Target, an AraC/XylS-type helix-turn-helix domain protein from Pseudoalteromonas: MLSLFKGVDSAAVLFIAKVDKVLNCLYSDASLSVSQLAKKVALSERQLHRKLTSVAAVTPNEYIRQYRLFQSLPMLRQGSSISQVSHEVGFNSPAYFSACFKKQFSMTPKQYVQSTSDTEG

Starting nanobody: QVQLQESGGGLVQAGSSLRLACAATGSLSFIDNIGWYRQAPGKQRGMVAIITSNGNTTYADSVKGRFTISRDNAKNTVYLQMNSLKPEDTATYYCHADVFLLKGTGWQLRQYWGQGTQVTVSS

Predicted complex (target, then binder):
């Protein structure tokens, strides 16, 4: 679903689509490993790392984390607690989730939810 | 930059229907999590419905079965069909969206709000 790689060739788009399809099924499992992801997309860990770095400029672990953080956004808007959302998207700790969220989006989950009065560019 | 333009509000009698539209315009690369929120006088702004780019939808309990959110990807427009309107649905309805820009290895997240459209339901 993250077809954000404008101008990328069709092989790279198909690769990202394959990775995203696997993550859609597995992202909520906190025990998901890079090894498991690589196996599901029929690559070695080294091949997966190389391809994700080439296409998306991230390591496999970073891609998994980003995917989980993106999934959290509509869940937060529904009014689920930060703790509940963190676990539903596969983080082991709400504190770590919030730190990663802030690093990724430059705002905390609380700020994201409360943005009805604060989002001016 | 992105602009969200709402339309379709008005004054109607209870039991009537209205269809709100939110048109997104701009040159930004990725928009998602488009939704409708409403705020009645003296109350906090609350989520009404959200639709994601892959078509998943979420509704507030108070509108389930009466309201339907849908998206026309070709027009970058999101609709809220509001049926069986009640006086309790009276509010200013706002469109909101997430917009993502890739910056280095991270995503810059920006949020946009429309100006709001008034829906008034009389008994």
């Amino acid at each position: 679903m993250l077809s954000l790689f404008k101008g990328v060739d069709s092989a790279a788009v198909l690769f990202i689509a394959k990775v995203d399809k696997v993550l859609n099924c597995l992202y909520s499992d906190a025990s998901l490993s890079v090894s498991q992801l690589a196996k599901k997309v029929a690559l070695s860990e080294r091949q997966l790392h190389r391809k994700l770095t080439s296409v998306a400029a991230v390591t496999p672990n970073e891609y998994i984390r980003q995917y989980r953080l993106f999934q959290s956004l509509p869940m937060l808007r529904q009014g689920s607690s930060i703790s509940q959302v963190s676990h539903e998207v596969g983080f082991n700790s709400p504190a770590y989730f919030s730190a990663c969220f802030k690093k990724q989006f430059s705002m905390t989950p609380k700020q994201y939810v409360q943005s009805t009065s604060d989002t001016e560019g | 930059q992105v602009q969200l333009q709402e339309s379709g509000g008005g004054l109607v009698q209870a039991g009537s229907s209205l269809r709100l539209a939110c048109a997104a315009t701009g040159s930004l690369s990725f928009i998602d999590n488009i939704g409708w929120y409403r705020q009645a006088p003296g109350k906090q702004r609350g989520m009404v419905a959200i639709i994601t780019s892959n078509g998943n939808t979420t509704y507030a309990d108070s509108v389930k079965g009466r309201f339907t959110i849908s998206r026309d990807n070709a027009k970058n427009t999101v609709y809220l069909q509001m049926n069986s309107l009640k006086p309790e649905d009276t509010a200013t309805y706002y469109c909101h969206a997430d917009v993502f820009l890739l910056k280095g290895t991270g995503w810059q997240l920006r949020q946009y709000w429309g100006q709001g459209t008034q829906v008034t339901v009389s008994s």

The site is mostly helical. On the target, F70, L73, F105, M107 and Y112 offer a nonpolar surface, bordered by R77, Q78 and the N-terminal segment around L4. The nanobody covers that surface with F100, W107 and L109 of CDR3, while CDR2 lies against target P74, R77 and Q78. Numbering is sequential along each chain, with no antibody scheme.

Every structure and binding outcome here is computed, not measured. Each mutant is compared with the parent, the best design up to that point.

## Mutant 1: F100E

With F100E, predicted affinity falls sharply. The parent's F100 rests on target F70, L73 and F105, whereas the mutant cannot be placed with confidence. Trading an aromatic ring for a carboxylate probably costs both hydrophobic contact and the energy of stripping water from a charge.

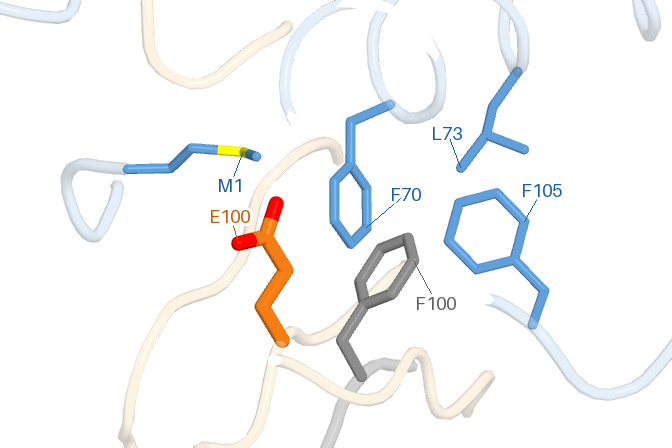
F100E near target F70, L73 and F105, with the old side chain gray, the new one orange and target residues blue. The close-ups each come from a single predicted structure, whose polar contacts are dashed; a bond that most other predictions lack is treated as absent in the text.

## Mutant 2: F30G, D98N, F100P

At first pass, F30G with D98N and F100P seems to hurt modelled binding badly. No reliable complex emerges. The edits remove the CDR1 ring touching target L4, neutralize the CDR3 side chain that hydrogen-bonds to target Y112, and replace F100 with backbone-constraining proline. Any of these could be responsible.

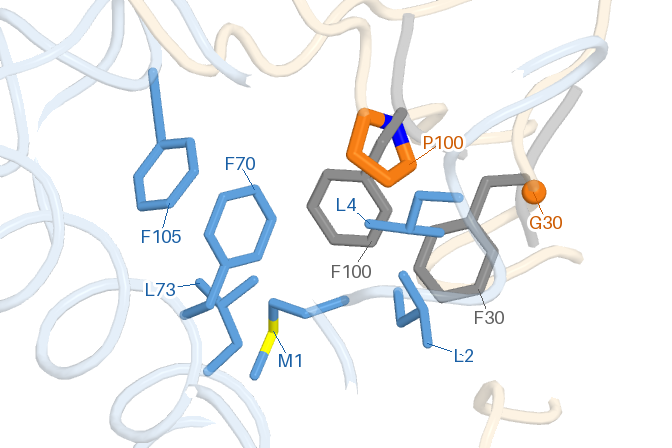
F100P and F30G near target L4, F70, L73 and F105.

## Mutant 3: D98E

Against this target, D98E is predicted to be favorable. Like aspartate, E98 contacts and hydrogen-bonds to target Y112, but it also forms a salt bridge with target R77. The extra methylene plausibly supplies the reach.

The nanobody repositions: its H96 releases R77, F30 leaves target L4 and F100 leaves L73. Meanwhile, CDR1's D32 hydrogen-bonds to target S3 and, with N33, meets F70. This mutant becomes the parent.

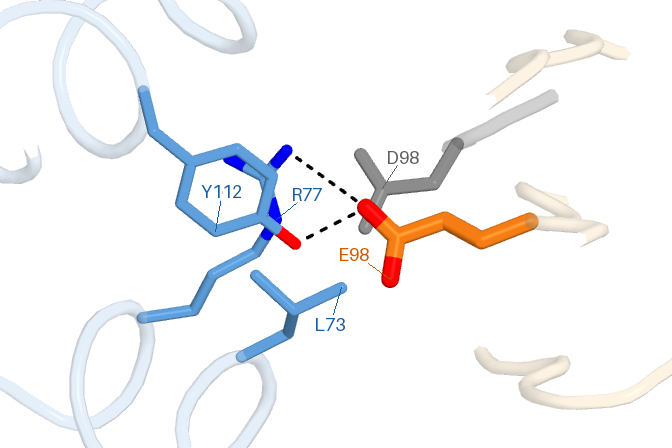
D98E with target L73, R77 and Y112.

## Mutant 4: I31Y, I50A, F100T

The computed binding outlook for I31Y, I50A and F100T is strongly negative. In CDR1, I31 grazes target S3, but tyrosine finds no lasting partner. In CDR2, alanine gives up I50's contacts with target P74 and R77. T100 keeps only F70 from a patch that includes target Q66, Q104 and F105, and the binder shifts. Lost nonpolar bulk is a likely cause, though the edits cannot be separated.

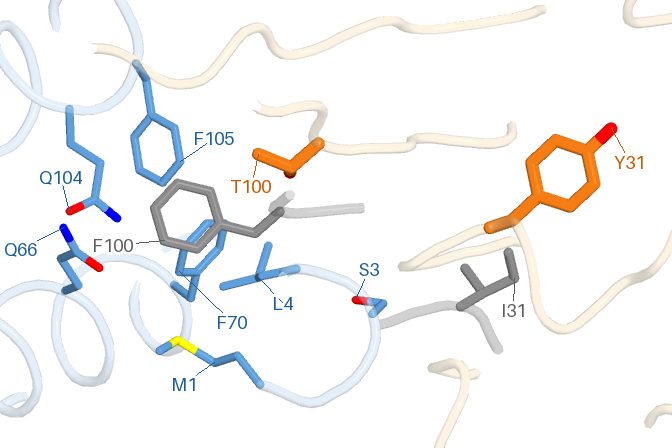
F100T and I31Y near target S3, Q66, F70, Q104 and F105.

## Mutant 5: S29W, T58S, W107F

Given S29W, T58S and W107F, predicted affinity stays about the same. W29 reaches target K6, and CDR2 position 58 moves from target Q78 to P74. F107 loses tryptophan's hydrogen bond to the target A56 backbone but settles among L4, Q66, F70, Q104 and F105, pairing backbones with Q104. As the binder moves, its D32 and N33 leave F70. Gains and losses may cancel, and the parent stays.

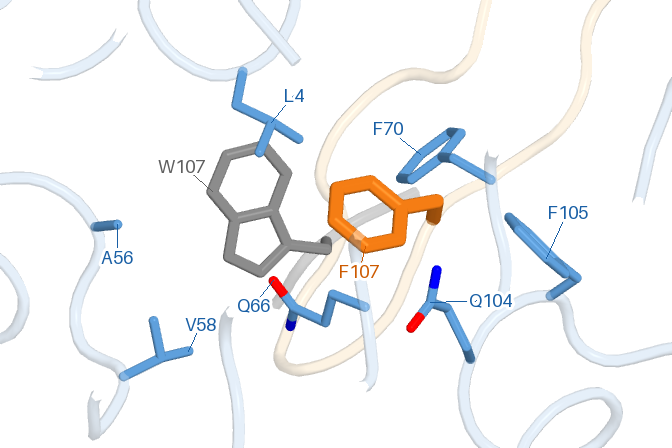
W107F with target L4, A56, Q66, F70, Q104 and F105.

## Mutant 6: D32L

On a quick look, D32L is very damaging to predicted binding. The parent's D32 hydrogen-bonds to target S3 and touches F70; with leucine, the model finds no dependable arrangement. Leucine cannot make that bond and may fit poorly in this pose, so a nearby aromatic ring does not guarantee that a greasier residue helps.

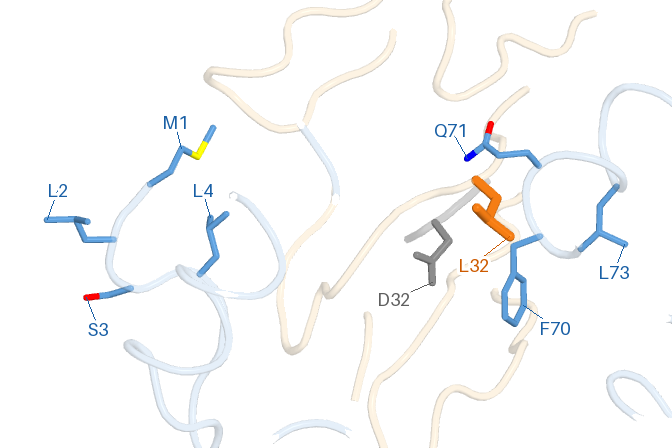
D32L near target S3, L4 and F70.

## Mutant 7: I50L, L101M, L102I

Together, I50L, L101M and L102I are computed to be highly unfavorable. In the parent, I50 lies against target P74 and R77, L101 brushes L4, and L102 touches A56 and A57. The mutant's placement is uncertain. All three edits preserve hydrophobicity, so side-chain shape may matter, but the contacts do not identify a cause.

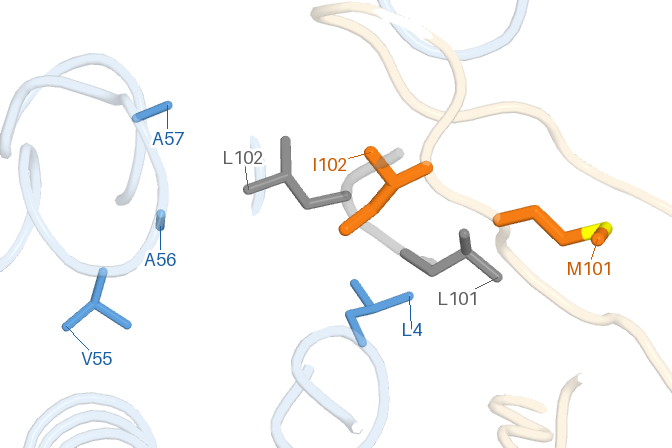
L102I and L101M near target L4, A56 and A57.

## Mutant 8: L28W, D32V, F100H

For L28W, D32V and F100H, the predicted outlook is much poorer, with no trustworthy complex. CDR1's L28 only skims target S3 and L4, so there is little contact to lose there. Valine cannot keep D32's bond to S3, and histidine puts a smaller, polar ring where F100 meets target F70 and F105. Both positions have already proved sensitive alone, and either could contribute here.

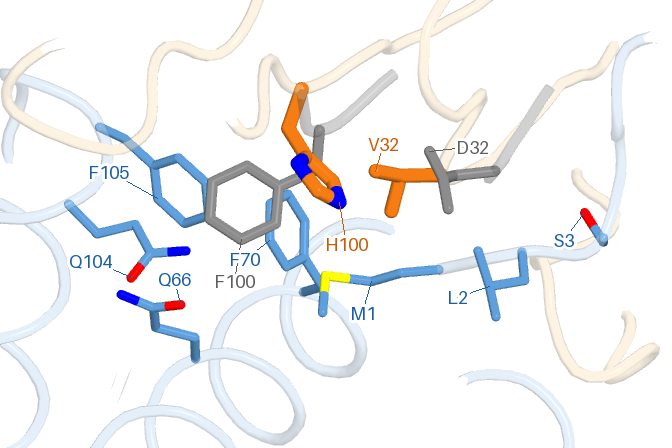
F100H and D32V near target S3, F70, Q104 and F105.

## Mutant 9: L28R, S29F, Q108K

With L28R, S29F and Q108K, affinity is expected to increase. The new side chains explain little: R28 and F29 only graze target K6, and K108, like the glutamine it replaces, has no stable partner.

The binder does resettle, however. Its F100 regains target L73, while W107 meets F70 and pairs backbones with Q104; D32 and N33 leave F70. Better CDR3 seating may be the benefit, although mutant 5 rearranges similarly without a gain. All three edits pass into the new parent.

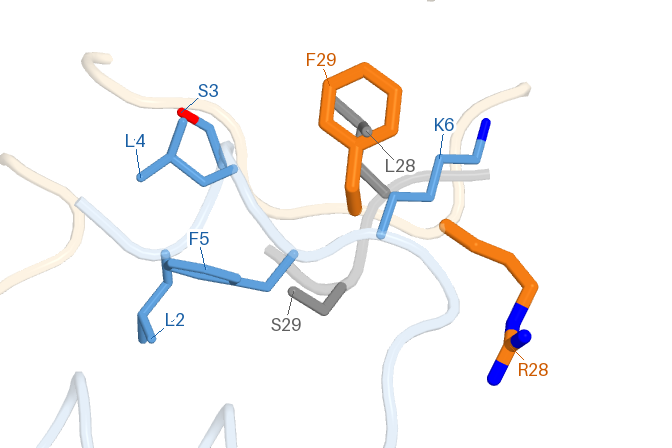
S29F and L28R beside target S3, L4 and K6.

## Mutant 10: N54G

A first reading of the prediction suggests that N54G hurts binding. In this parent, N54 of CDR2 hydrogen-bonds to target Y67. Glycine holds no contact, and as the binder shifts, its F30 leaves target L2 while H96 meets T116. The missing bond or a looser loop could explain the decline.

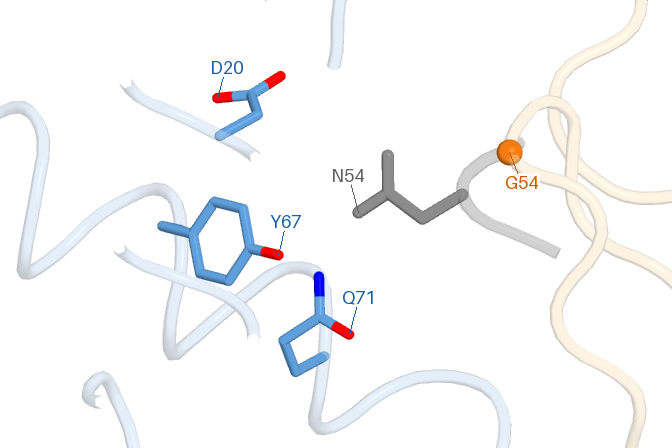
N54G with target D20, Y67 and Q71.

## Mutant 11: T105I

T105I has essentially no predicted effect on binding to the target. Threonine and isoleucine at this CDR3 position both make only glancing contact with target K103. Added hydrophobicity apparently earns little with so little surface to bury, and the parent is unchanged.

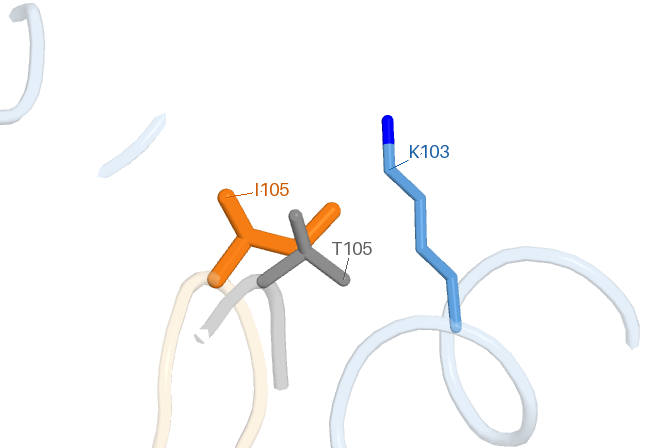
T105I beside target K103.

## Mutant 12: F29H, D32S, L109I

The modelled outlook for F29H, D32S and L109I is far worse than the parent's. No convincing binding mode appears. The parent's F29 is marginal to the interface, D32 bonds to target S3, and L109 nestles against target M107 and Y112. Isoleucine branches closer to the backbone and might spoil that fit, but the CDR1 edits could also be responsible.

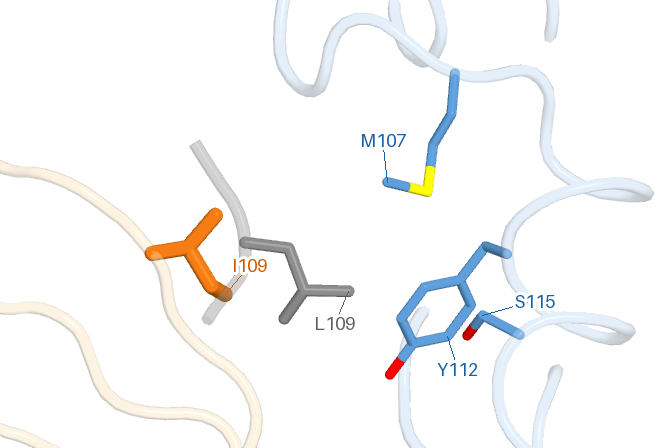
L109I laid onto the parent's pose, with target M107, Y112 and S115.

## Mutant 13: D32Y, L102R, G106T

Given D32Y, L102R and G106T, predicted affinity rises. Y32 drops the bond to target S3 and finds no regular partner. Where L102 just brushes target L4, R102 lies against it and hydrogen-bonds to the A56 backbone. Arginine suits such an edge, offering a nonpolar stem and a hydrogen-donating tip. T106, like glycine, remains peripheral, near target K103 and Q104.

Elsewhere, the binder's R28 bonds to the target F5 backbone, the F100 backbone bonds to S3, and H96 meets T116. No edit is isolated, and all three carry forward.

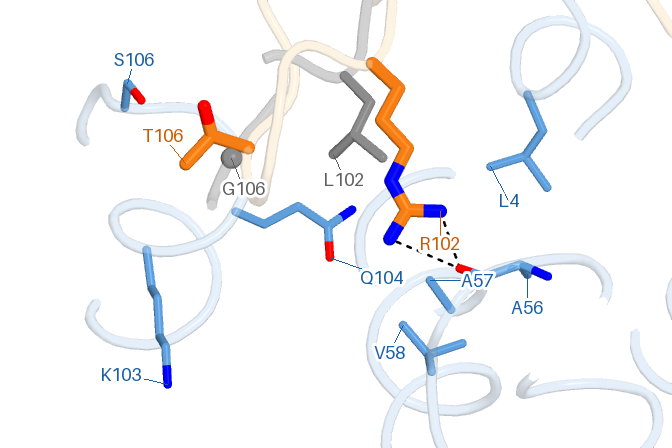
L102R and G106T with target L4, A56, K103, Q104 and S106.

## Mutant 14: F100I, W107Y, Q111H

At a glance, F100I with W107Y and Q111H severely weakens modelled binding, leaving the complex poorly defined. The parent's F100 and W107 both engage target F70 and F105, while Q111 only skirts R77, S115 and T116. Reshaping both aromatic residues at once probably disrupts that cluster, though histidine could also play a part.

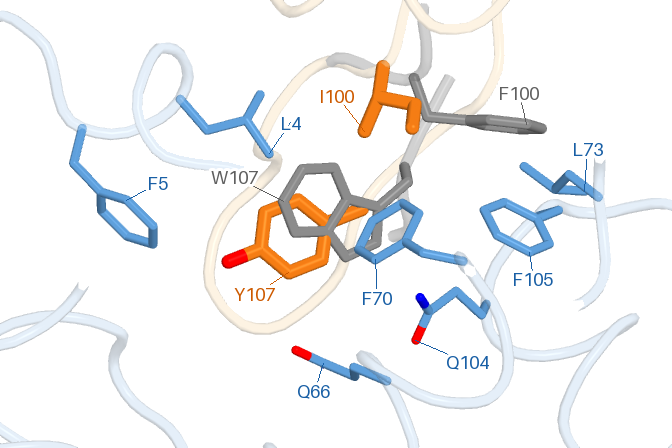
W107Y and F100I near target L4, F70, L73, Q104 and F105.

## Mutant 15: Y32D

Y32D is predicted to be roughly neutral for binding. Aspartate restores the bond to target S3, and the binder's N54 regains Y67. However, R28 loses its bond to target F5, and F100 loses both S3 and Y112. The parent stays. This reversal suggests that mutant 13 owes its gain to L102R, G106T or both, and that D32 is dispensable in this background.

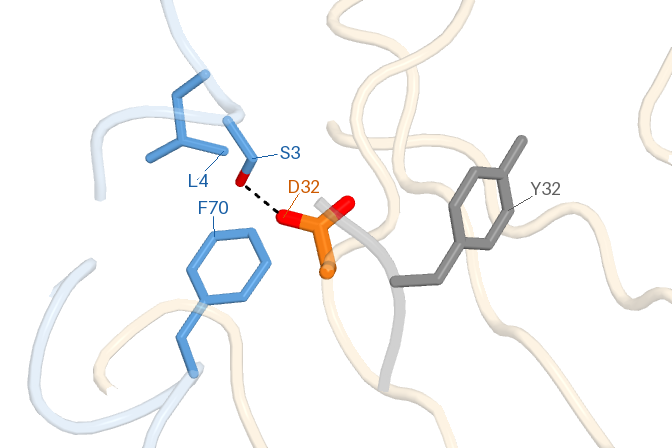
Y32D near target S3, L4 and F70.

## What the predictions favor

The best design is mutant 13, which carries L28R, S29F, D32Y, D98E, L102R, G106T and Q108K. It has a confidently modelled interface and is predicted to bind far better than the starting nanobody.

Final sequence: QVQLQESGGGLVQAGSSLRLACAATGSRFFIYNIGWYRQAPGKQRGMVAIITSNGNTTYADSVKGRFTISRDNAKNTVYLQMNSLKPEDTATYYCHAEVFLRKGTTWKLRQYWGQGTQVTVSS

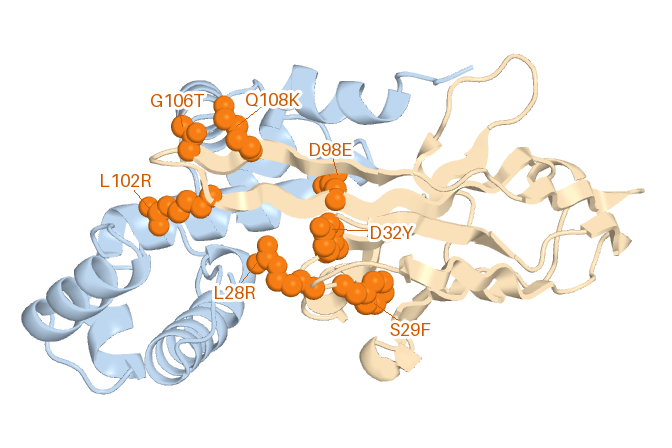
The final complex, with the target pale blue, the nanobody pale orange and side chains that differ from the start as orange spheres.

The predictions favor a CDR3 that covers the target's nonpolar patch. That means phenylalanine at binder position 100 against target F70, L73 and F105, an aromatic at 107 beside it, and leucine at 109 against M107 and Y112. Glutamate at 98, reaching both target R77 and Y112, is the one improvement traced to a single edit.

Around this core, the models support keeping the binder's I50 against target P74 and R77, and N54 over glycine. Arginines at 28 and 102 can reach the target backbone, although their individual contributions are unresolved.

Avoid a charge at binder position 100, and be wary of any replacement there, since every mutant lacking F100 fares far worse. Position 32 depends on context: leucine is costly in an earlier parent, while aspartate and tyrosine are comparable in the last. Extra hydrophobicity at peripheral position 105 brings no predicted benefit.